Designing a nanobody against an acyl carrier protein

The target is an acyl carrier protein from Verrucomicrobiota. The site takes in its N-terminal end, an arginine-bearing helix and the loop that follows. Structures and effects on binding alike are computed predictions, not measurements.

Target sequence: MPDSRLPRLQRIFRDVLDEPSLQLAEDFSTAAHPEWDSVVMVQIVLAVEQEFGCELEMAQVAEIKSVADILRCLP

Starting nanobody: QVQLVESGGGLAKPGGSLRLSCVATGTTSDFAAMGWYRQAPGKDRELVAEIYNDGDTYYADSVKGRFTISRDDAKNAVYLQMSDLKSEDTAVYYCNIEKNIEEDGVLPLDEYWGQGTRVTVSS

A model of the two together, with the target as the first chain:
Amino acid sequence: MPDSRLPRLQRIFRDVLDEPSLQLAEDFSTAAHPEWDSVVMVQIVLAVEQEFGCELEMAQVAEIKSVADILRCLP
Amino acid sequence: QVQLVESGGGLAKPGGSLRLSCVATGTTSDFAAMGWYRQAPGKDRELVAEIYNDGDTYYADSVKGRFTISRDDAKNAVYLQMSDLKSEDTAVYYCNIEKNIEEDGVLPLDEYWGQGTRVTVSS
């Protein structure tokens, strides 16, 4: 079954990072990508909440280090 | 491999309508997202609209209310109905399809692109 969560996250990351050619993967991480800083994290979380109709707890956000972590927070 | 064939482009007057079609051929039918991008002369390629496997859609602000994306999974097709066309809609329109890579789960999406269909809007 196809999973549209990664395409939606890719669109969000491309927009927030202003990188229209970015190819997102689950292992895309804050450790490997310093442009994903605390300001960008806030923007990504807000966009994710709007896109997926969810609210992430502060404790969940604090644990986000990669796209895979975001996927685990989604409904 | 997946091959994409776009059609439906052409010449339109301002306020007119066109319907773009894109058909995917090959041995795959499970696409996570299908969409349309465009590139005007001298500009970067931009996302116009995207439709996901659950039927949800995304539209660029510049086309909201004027363009409608749809898909027909039985035909592996995606369509873009363009209405109230404006001169700034003049561009080459590209079909894009994104597929999950199942083999290891950590790779980026497979992306497939058509060769483009030209839309010209002029009086």

Residues are numbered sequentially along each chain, not by an antibody scheme. Every edit is made in the nanobody, and each variant is compared with the parent, the best design up to that point.

1. What does Asn53Ser, in CDR2, do to the starting design? Result: Predicted affinity is higher, and this variant becomes the parent. Like asparagine, serine rests against target Pro2 and hydrogen-bonds to its backbone. Those shared contacts do not explain the gain, though a shorter polar side chain may fit more easily beside the target's N-terminus.

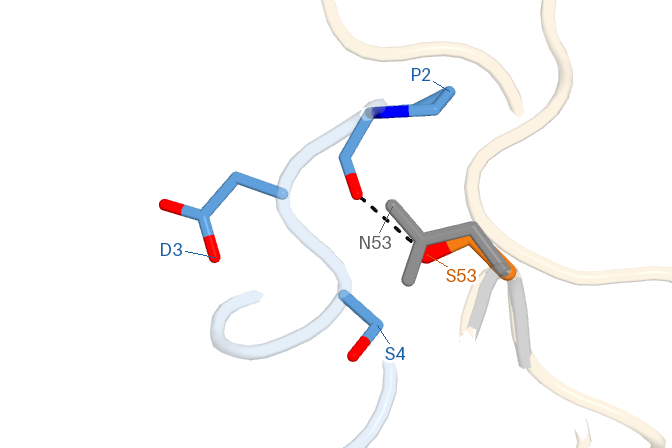
Asn53Ser, with the old side chain in gray, the new one in orange, and target Pro2, Asp3 and Ser4 in blue. The close-ups each come from a single predicted structure, whose polar contacts are dashed; the discussion ignores those that don't recur across predictions.

2. How does Glu98Gln, in CDR3, compare with the parent? Result: The edit is predicted to boost binding and is carried forward. Both side chains hydrogen-bond to target Gln10. Glutamine keeps roughly the same shape without the charge, so it may cost less to bury against this neutral partner.

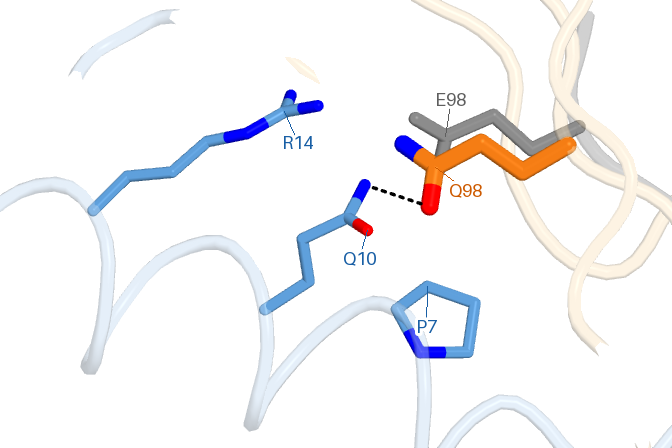
Glu98Gln with target Pro7, Gln10 and Arg14.

3. What happens with Ala32Tyr, in CDR1? Result: The modelled interaction gets much weaker. Alanine sits against target Pro7, while tyrosine reaches Pro2 and Asp3 as well. Elsewhere, binder Leu107 gains a contact with target Ala25, but Ser53 loses one that it makes with target Met1 in the parent. The ring may crowd the N-terminal segment, so touching more residues need not mean fitting better.

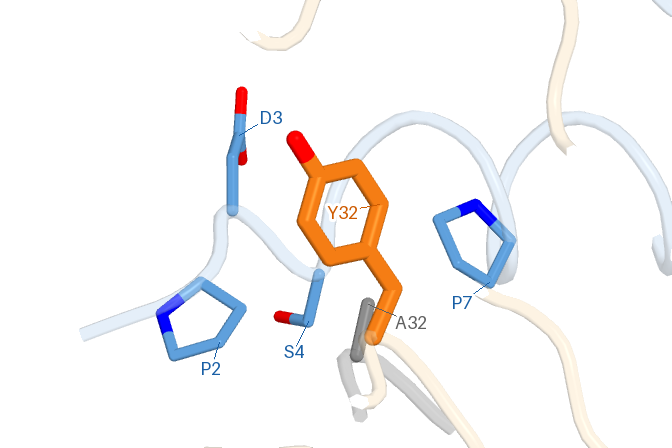
Ala32Tyr with target Pro2, Asp3, Ser4 and Pro7.

4. How does Leu109Trp, in CDR3, fare? Result: Predicted affinity is lower. Leucine lies against Leu6 and Pro7 on the target helix. Tryptophan keeps Leu6 and reaches Gln10 and Leu24, but gives up Pro7. The branched leucine probably matches this small nonpolar patch better than a broad, flat ring does.

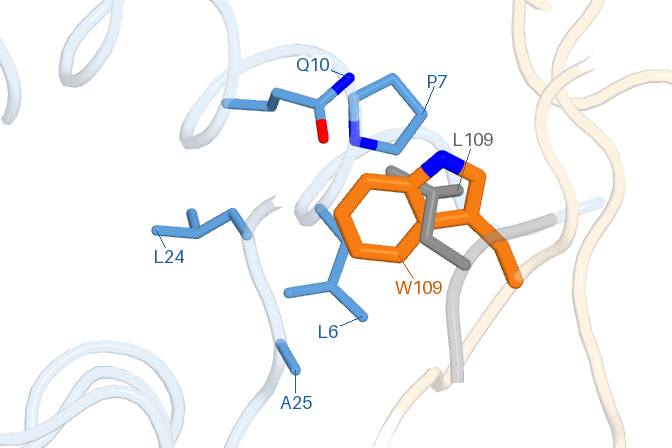
Leu109Trp with target Leu6, Pro7, Gln10, Leu24 and Ala25.

5. What is the effect of Glu111Asp, in CDR3? Result: It is predicted to diminish binding. Either acid forms a salt bridge with target Arg14, so a lost pairing is not the explanation. Aspartate is one methylene shorter and may reach the arginine with poorer geometry.

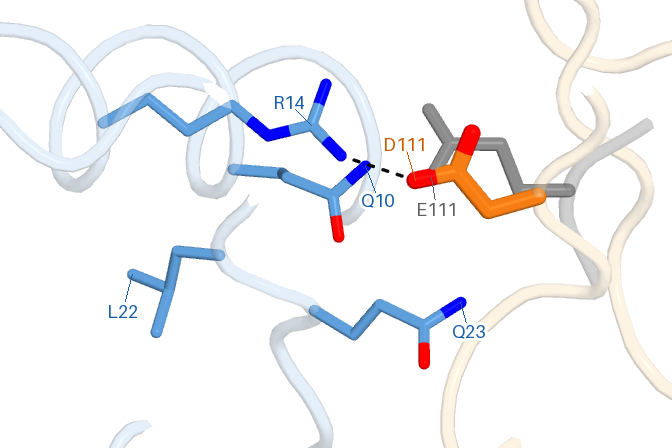
Glu111Asp with target Gln10, Arg14, Leu22 and Gln23.

6. How does the complex respond to Tyr52Ile, in CDR2? Result: The variant is disfavored by the calculation. Tyrosine lies across target Ser4, Pro7 and Arg8 and hydrogen-bonds to Arg11. Isoleucine keeps the packing but cannot make that bond, and neighboring Ser53 loses its bond to the backbone of target Pro2. New contacts from binder Leu107 to target Leu6, Leu24 and Ala25 apparently do not make up the difference.

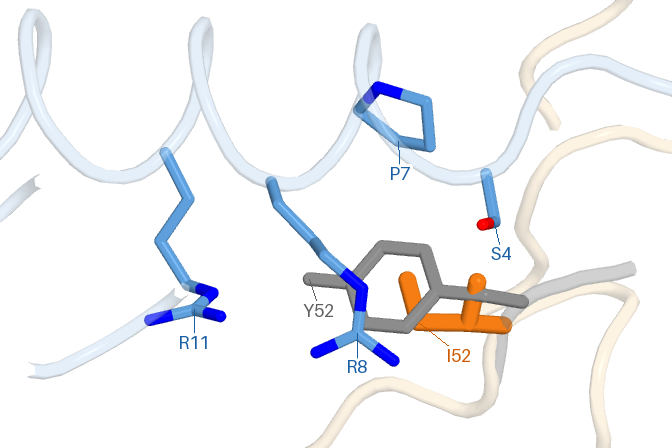
Tyr52Ile with target Ser4, Pro7, Arg8 and Arg11.

7. What follows from Asp54Arg, in CDR2? Result: The edit is predicted to destabilize the complex greatly. Both residues touch target Met1, but only aspartate forms a salt bridge with target Arg8. The hydrogen bond from binder Gln98 to target Gln10 also disappears. The likely cause is the charge reversal, which removes an attraction and brings positive charge toward an already positive helix face.

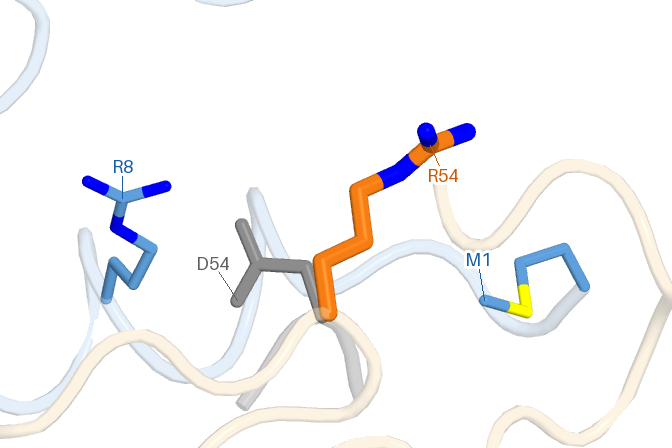
Asp54Arg with target Met1 and Arg8.

8. What does Tyr58Ala, in CDR2, do? Result: Predicted affinity is far lower. Tyrosine rests against target Arg11, whereas alanine only grazes Arg11 and Glu51. Other losses include the hydrogen bond from framework Tyr37 to target Arg14 and the contact of binder Tyr52 with target Pro7. This suggests that the ring helps seat the nanobody on the helix.

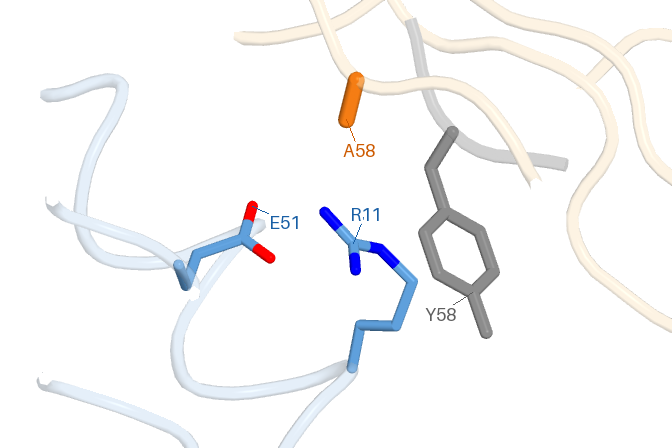
Tyr58Ala with target Arg11 and Glu51.

9. How does Tyr52Asn compare with the parent? Result: The calculation strongly disfavors it. The parent's tyrosine spans target Ser4, Pro7 and Arg8 and bonds to Arg11, but this variant cannot be placed reliably, so its contacts are unknown. Asparagine can form hydrogen bonds, yet it may be too short to cover the same surface or reach the arginine.

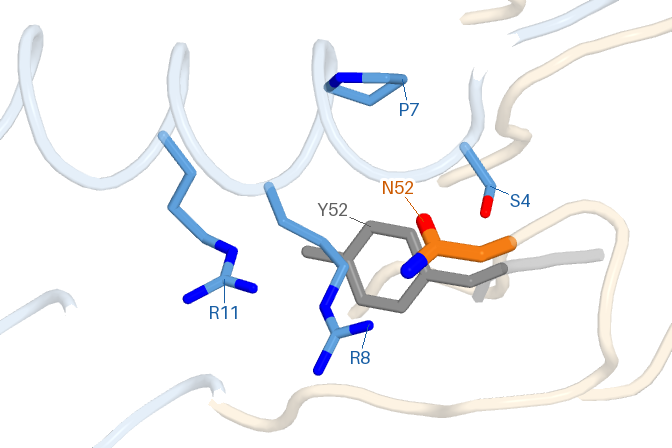
Tyr52Asn with target Ser4, Pro7, Arg8 and Arg11.

10. What is the outcome of Tyr58Ile? Result: The modelled interaction gets much weaker. Isoleucine still lies against target Arg11, but binder Glu50 loses its salt bridge to that arginine, and Tyr37 loses its bond to target Arg14. An aromatic face can interact favorably with arginine's flat, charged end, and aliphatic bulk seems a poor substitute.

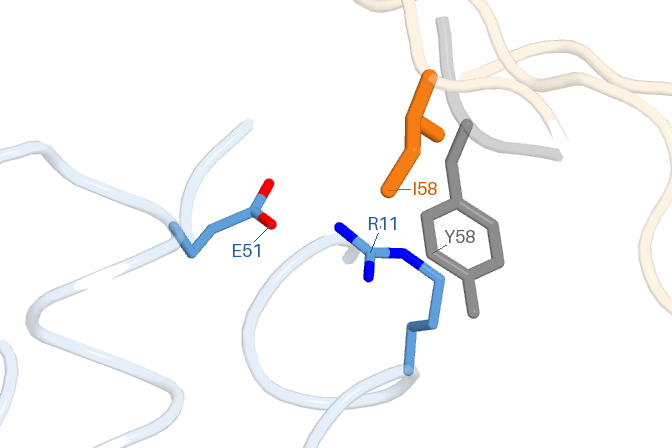
Tyr58Ile with target Arg11 and Glu51.

11. How does Ala32Ile fare? Result: It is predicted to diminish binding sharply. Isoleucine keeps alanine's contact with target Pro7 and adds Pro2, while binder Ser53 loses touch with target Met1. Tyrosine behaved similarly here, which points to size as the likely problem.

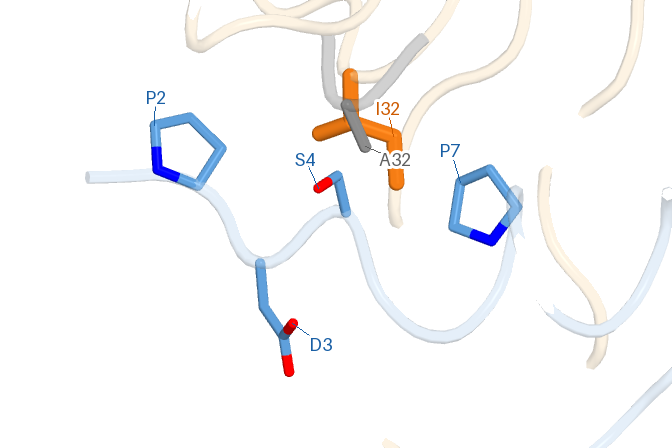
Ala32Ile with target Pro2, Asp3, Ser4 and Pro7.

12. What happens with Ser53Lys? Result: Predicted affinity is much lower. Serine nestles against target Met1 and Pro2 and hydrogen-bonds to the Pro2 backbone. Lysine trades these contacts for a salt bridge with target Asp3 and a backbone hydrogen bond with Ser4. A charge pair on a long, flexible side chain may be worth less than serine's close fit.

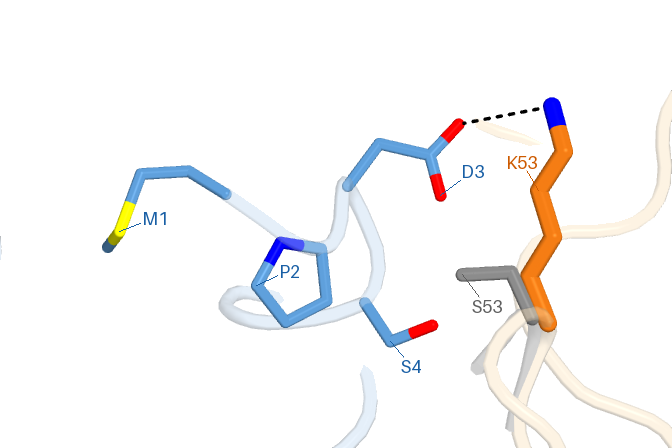
Ser53Lys with target Met1, Pro2, Asp3 and Ser4.

13. What is the effect of Ala32Phe? Result: The complex is predicted to be greatly destabilized. Phenylalanine touches target Pro2 instead of Pro7, and binder Ser53 again parts from target Met1. All three larger residues tried here are strongly disfavored, suggesting that there is room for little more than a methyl group.

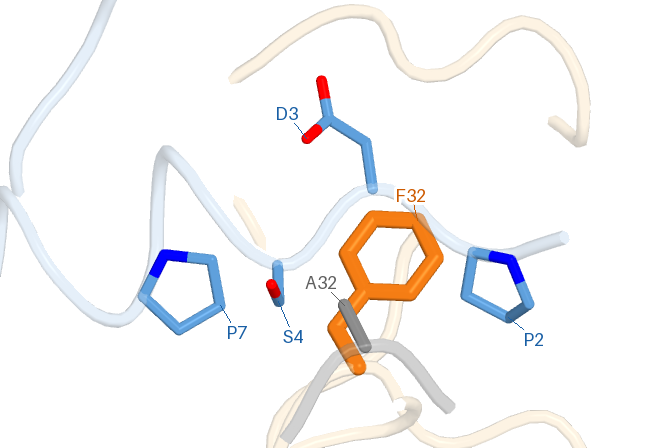
Ala32Phe with target Pro2, Asp3, Ser4 and Pro7.

14. How does the complex respond to Tyr52Phe? Result: The modelled interaction gets far weaker. The ring still covers target Ser4, Pro7 and Arg8, but without the hydroxyl there is no hydrogen bond to Arg11. That bond therefore appears important. Isoleucine also lacks it yet suffers less, perhaps because of the extra Leu107 contacts in that variant.

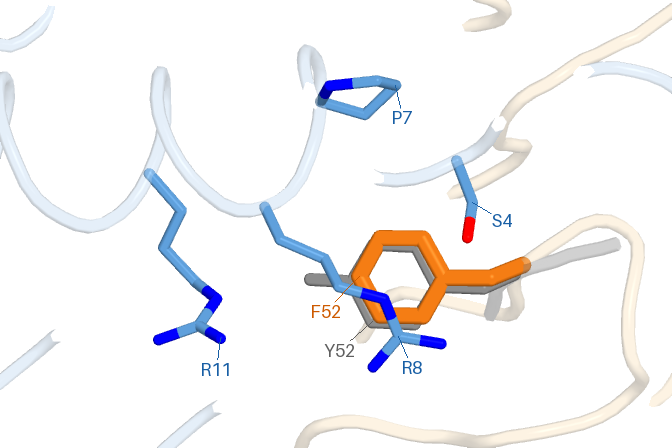
Tyr52Phe with target Ser4, Pro7, Arg8 and Arg11.

15. What does Tyr58Leu do? Result: This variant is heavily disfavored by the calculation. Leucine keeps a contact with target Arg11, but framework Leu47 loses its own, and Tyr37 no longer bonds to target Arg14. As with isoleucine, simply touching the arginine seems insufficient to hold the surrounding contacts together.

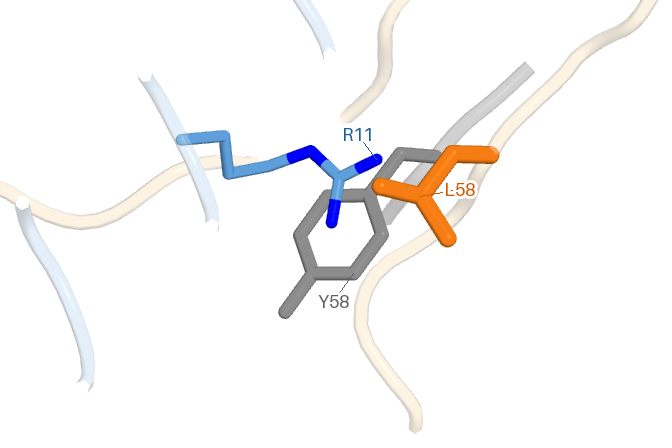
Tyr58Leu with target Arg11.

16. What follows from Tyr58Gly? Result: Predicted affinity is far lower. The contact with target Arg11 goes, and glycine makes no lasting contact in its place. Framework Asp44 also comes near target Asp18, a like charge. Loss of the aromatic side chain is common to all four edits at this position and is the simplest explanation.

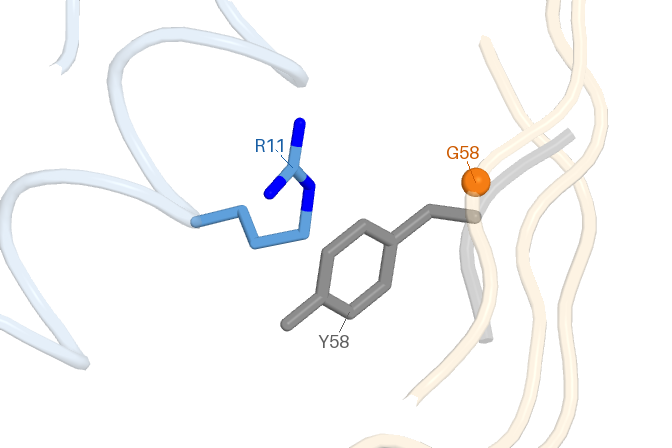
Tyr58Gly with target Arg11.

17. How does Pro108Gly, in CDR3, fare? Result: The edit is predicted to stabilize the complex, and the variant becomes the parent. Proline touched target Ala25 in the starting design but has no consistent contact just before this edit, and glycine only brushes Leu6, Leu24 and Ala25. The larger change is next door: binder Val106 now rests on target Asp27, and Leu107 hydrogen-bonds with target Glu26, including backbone to backbone. Glycine's flexibility probably lets CDR3 settle along the target loop, outweighing the lost contact between Ser53 and target Met1.

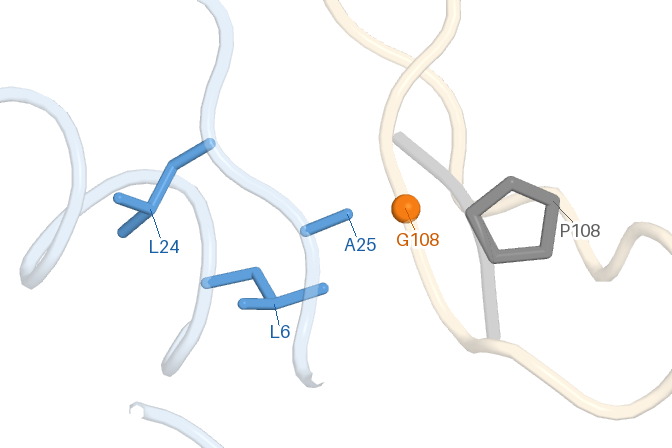
Pro108Gly with target Leu6, Leu24 and Ala25.

18. What is the outcome of Asn100Leu, in CDR3? Result: Predicted affinity is about the same, and the parent is kept. Asparagine touches target Asp3 and hydrogen-bonds to its backbone. Leucine gives up the bond but touches both Asp3 and Leu6, so added nonpolar contact may roughly offset the loss.

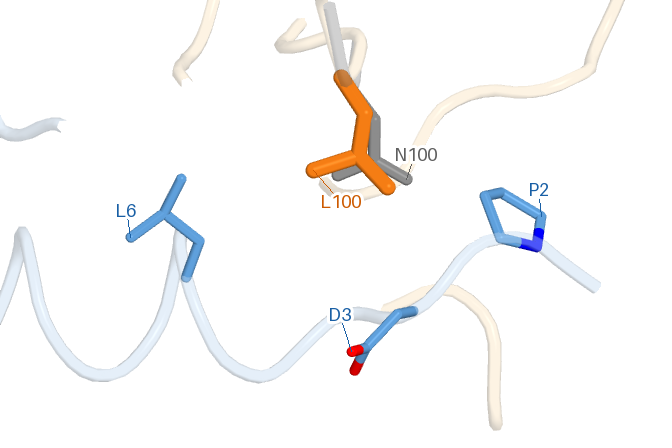
Asn100Leu with target Pro2, Asp3 and Leu6.

19. What happens with Phe31Ile, in CDR1? Result: The modelled interaction is essentially unchanged, and the edit is not carried forward. Either side chain only skims target Pro2, consistent with a peripheral position. Elsewhere, binder Leu107 gains a contact with target Leu6, while Tyr37 loses its bond to target Arg14.

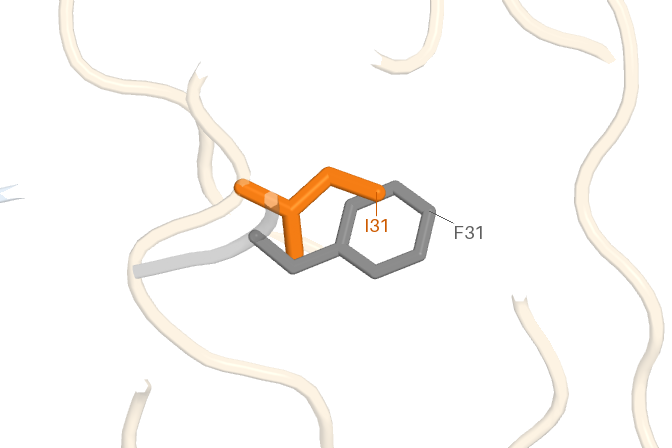
Phe31Ile, with no target residue near enough to be drawn.

The best design overall is Asn53Ser + Glu98Gln + Pro108Gly. Its predicted affinity is far higher than that of the starting nanobody, and its interface is modelled with confidence.

Final nanobody: QVQLVESGGGLAKPGGSLRLSCVATGTTSDFAAMGWYRQAPGKDRELVAEIYSDGDTYYADSVKGRFTISRDDAKNAVYLQMSDLKSEDTAVYYCNIQKNIEEDGVLGLDEYWGQGTRVTVSS

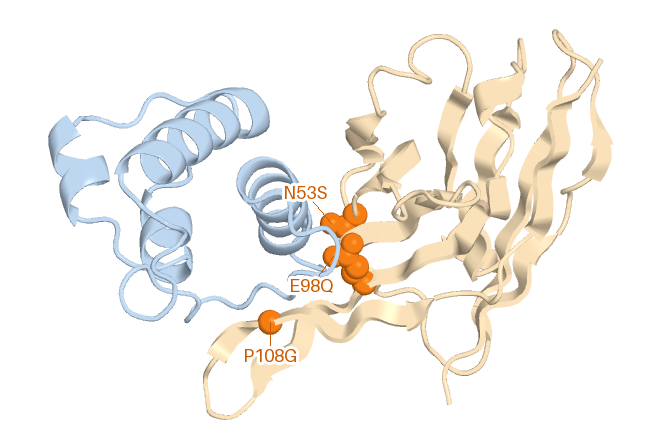
The whole final complex, with the target in pale blue, the nanobody in pale orange and the side chains that differ from the start as orange spheres.

Against this target, the predictions favor a binder that meets the helix arginines with acids and tyrosines. Binder Asp54 and Asp56 pair with target Arg8, Glu50 with target Arg11, and Glu111 with target Arg14, where glutamate is preferred to aspartate. Binder Tyr52 appears to need its hydroxyl as well as its packing, and Tyr58 is preferred to every small or aliphatic replacement tried. Framework Tyr37 and Leu47 also contact these arginines, although they, like Glu50 and Asp56, are untested by edits.

Around the target's N-terminus and Pro7, the predictions favor a close fit: alanine at binder position 32, a small polar serine at 53 and leucine rather than tryptophan at 109. They also favor neutral glutamine at 98, facing target Gln10, and glycine at 108, which seems to free the neighboring backbone to pair with target Glu26. Binder positions 31 and 100 each tolerate the one replacement tried. The changes to avoid, by these calculations, are extra bulk at 32 or 109, long positive side chains at 53 or 54, a shorter acid at 111, and loss of the tyrosine at 52 or 58.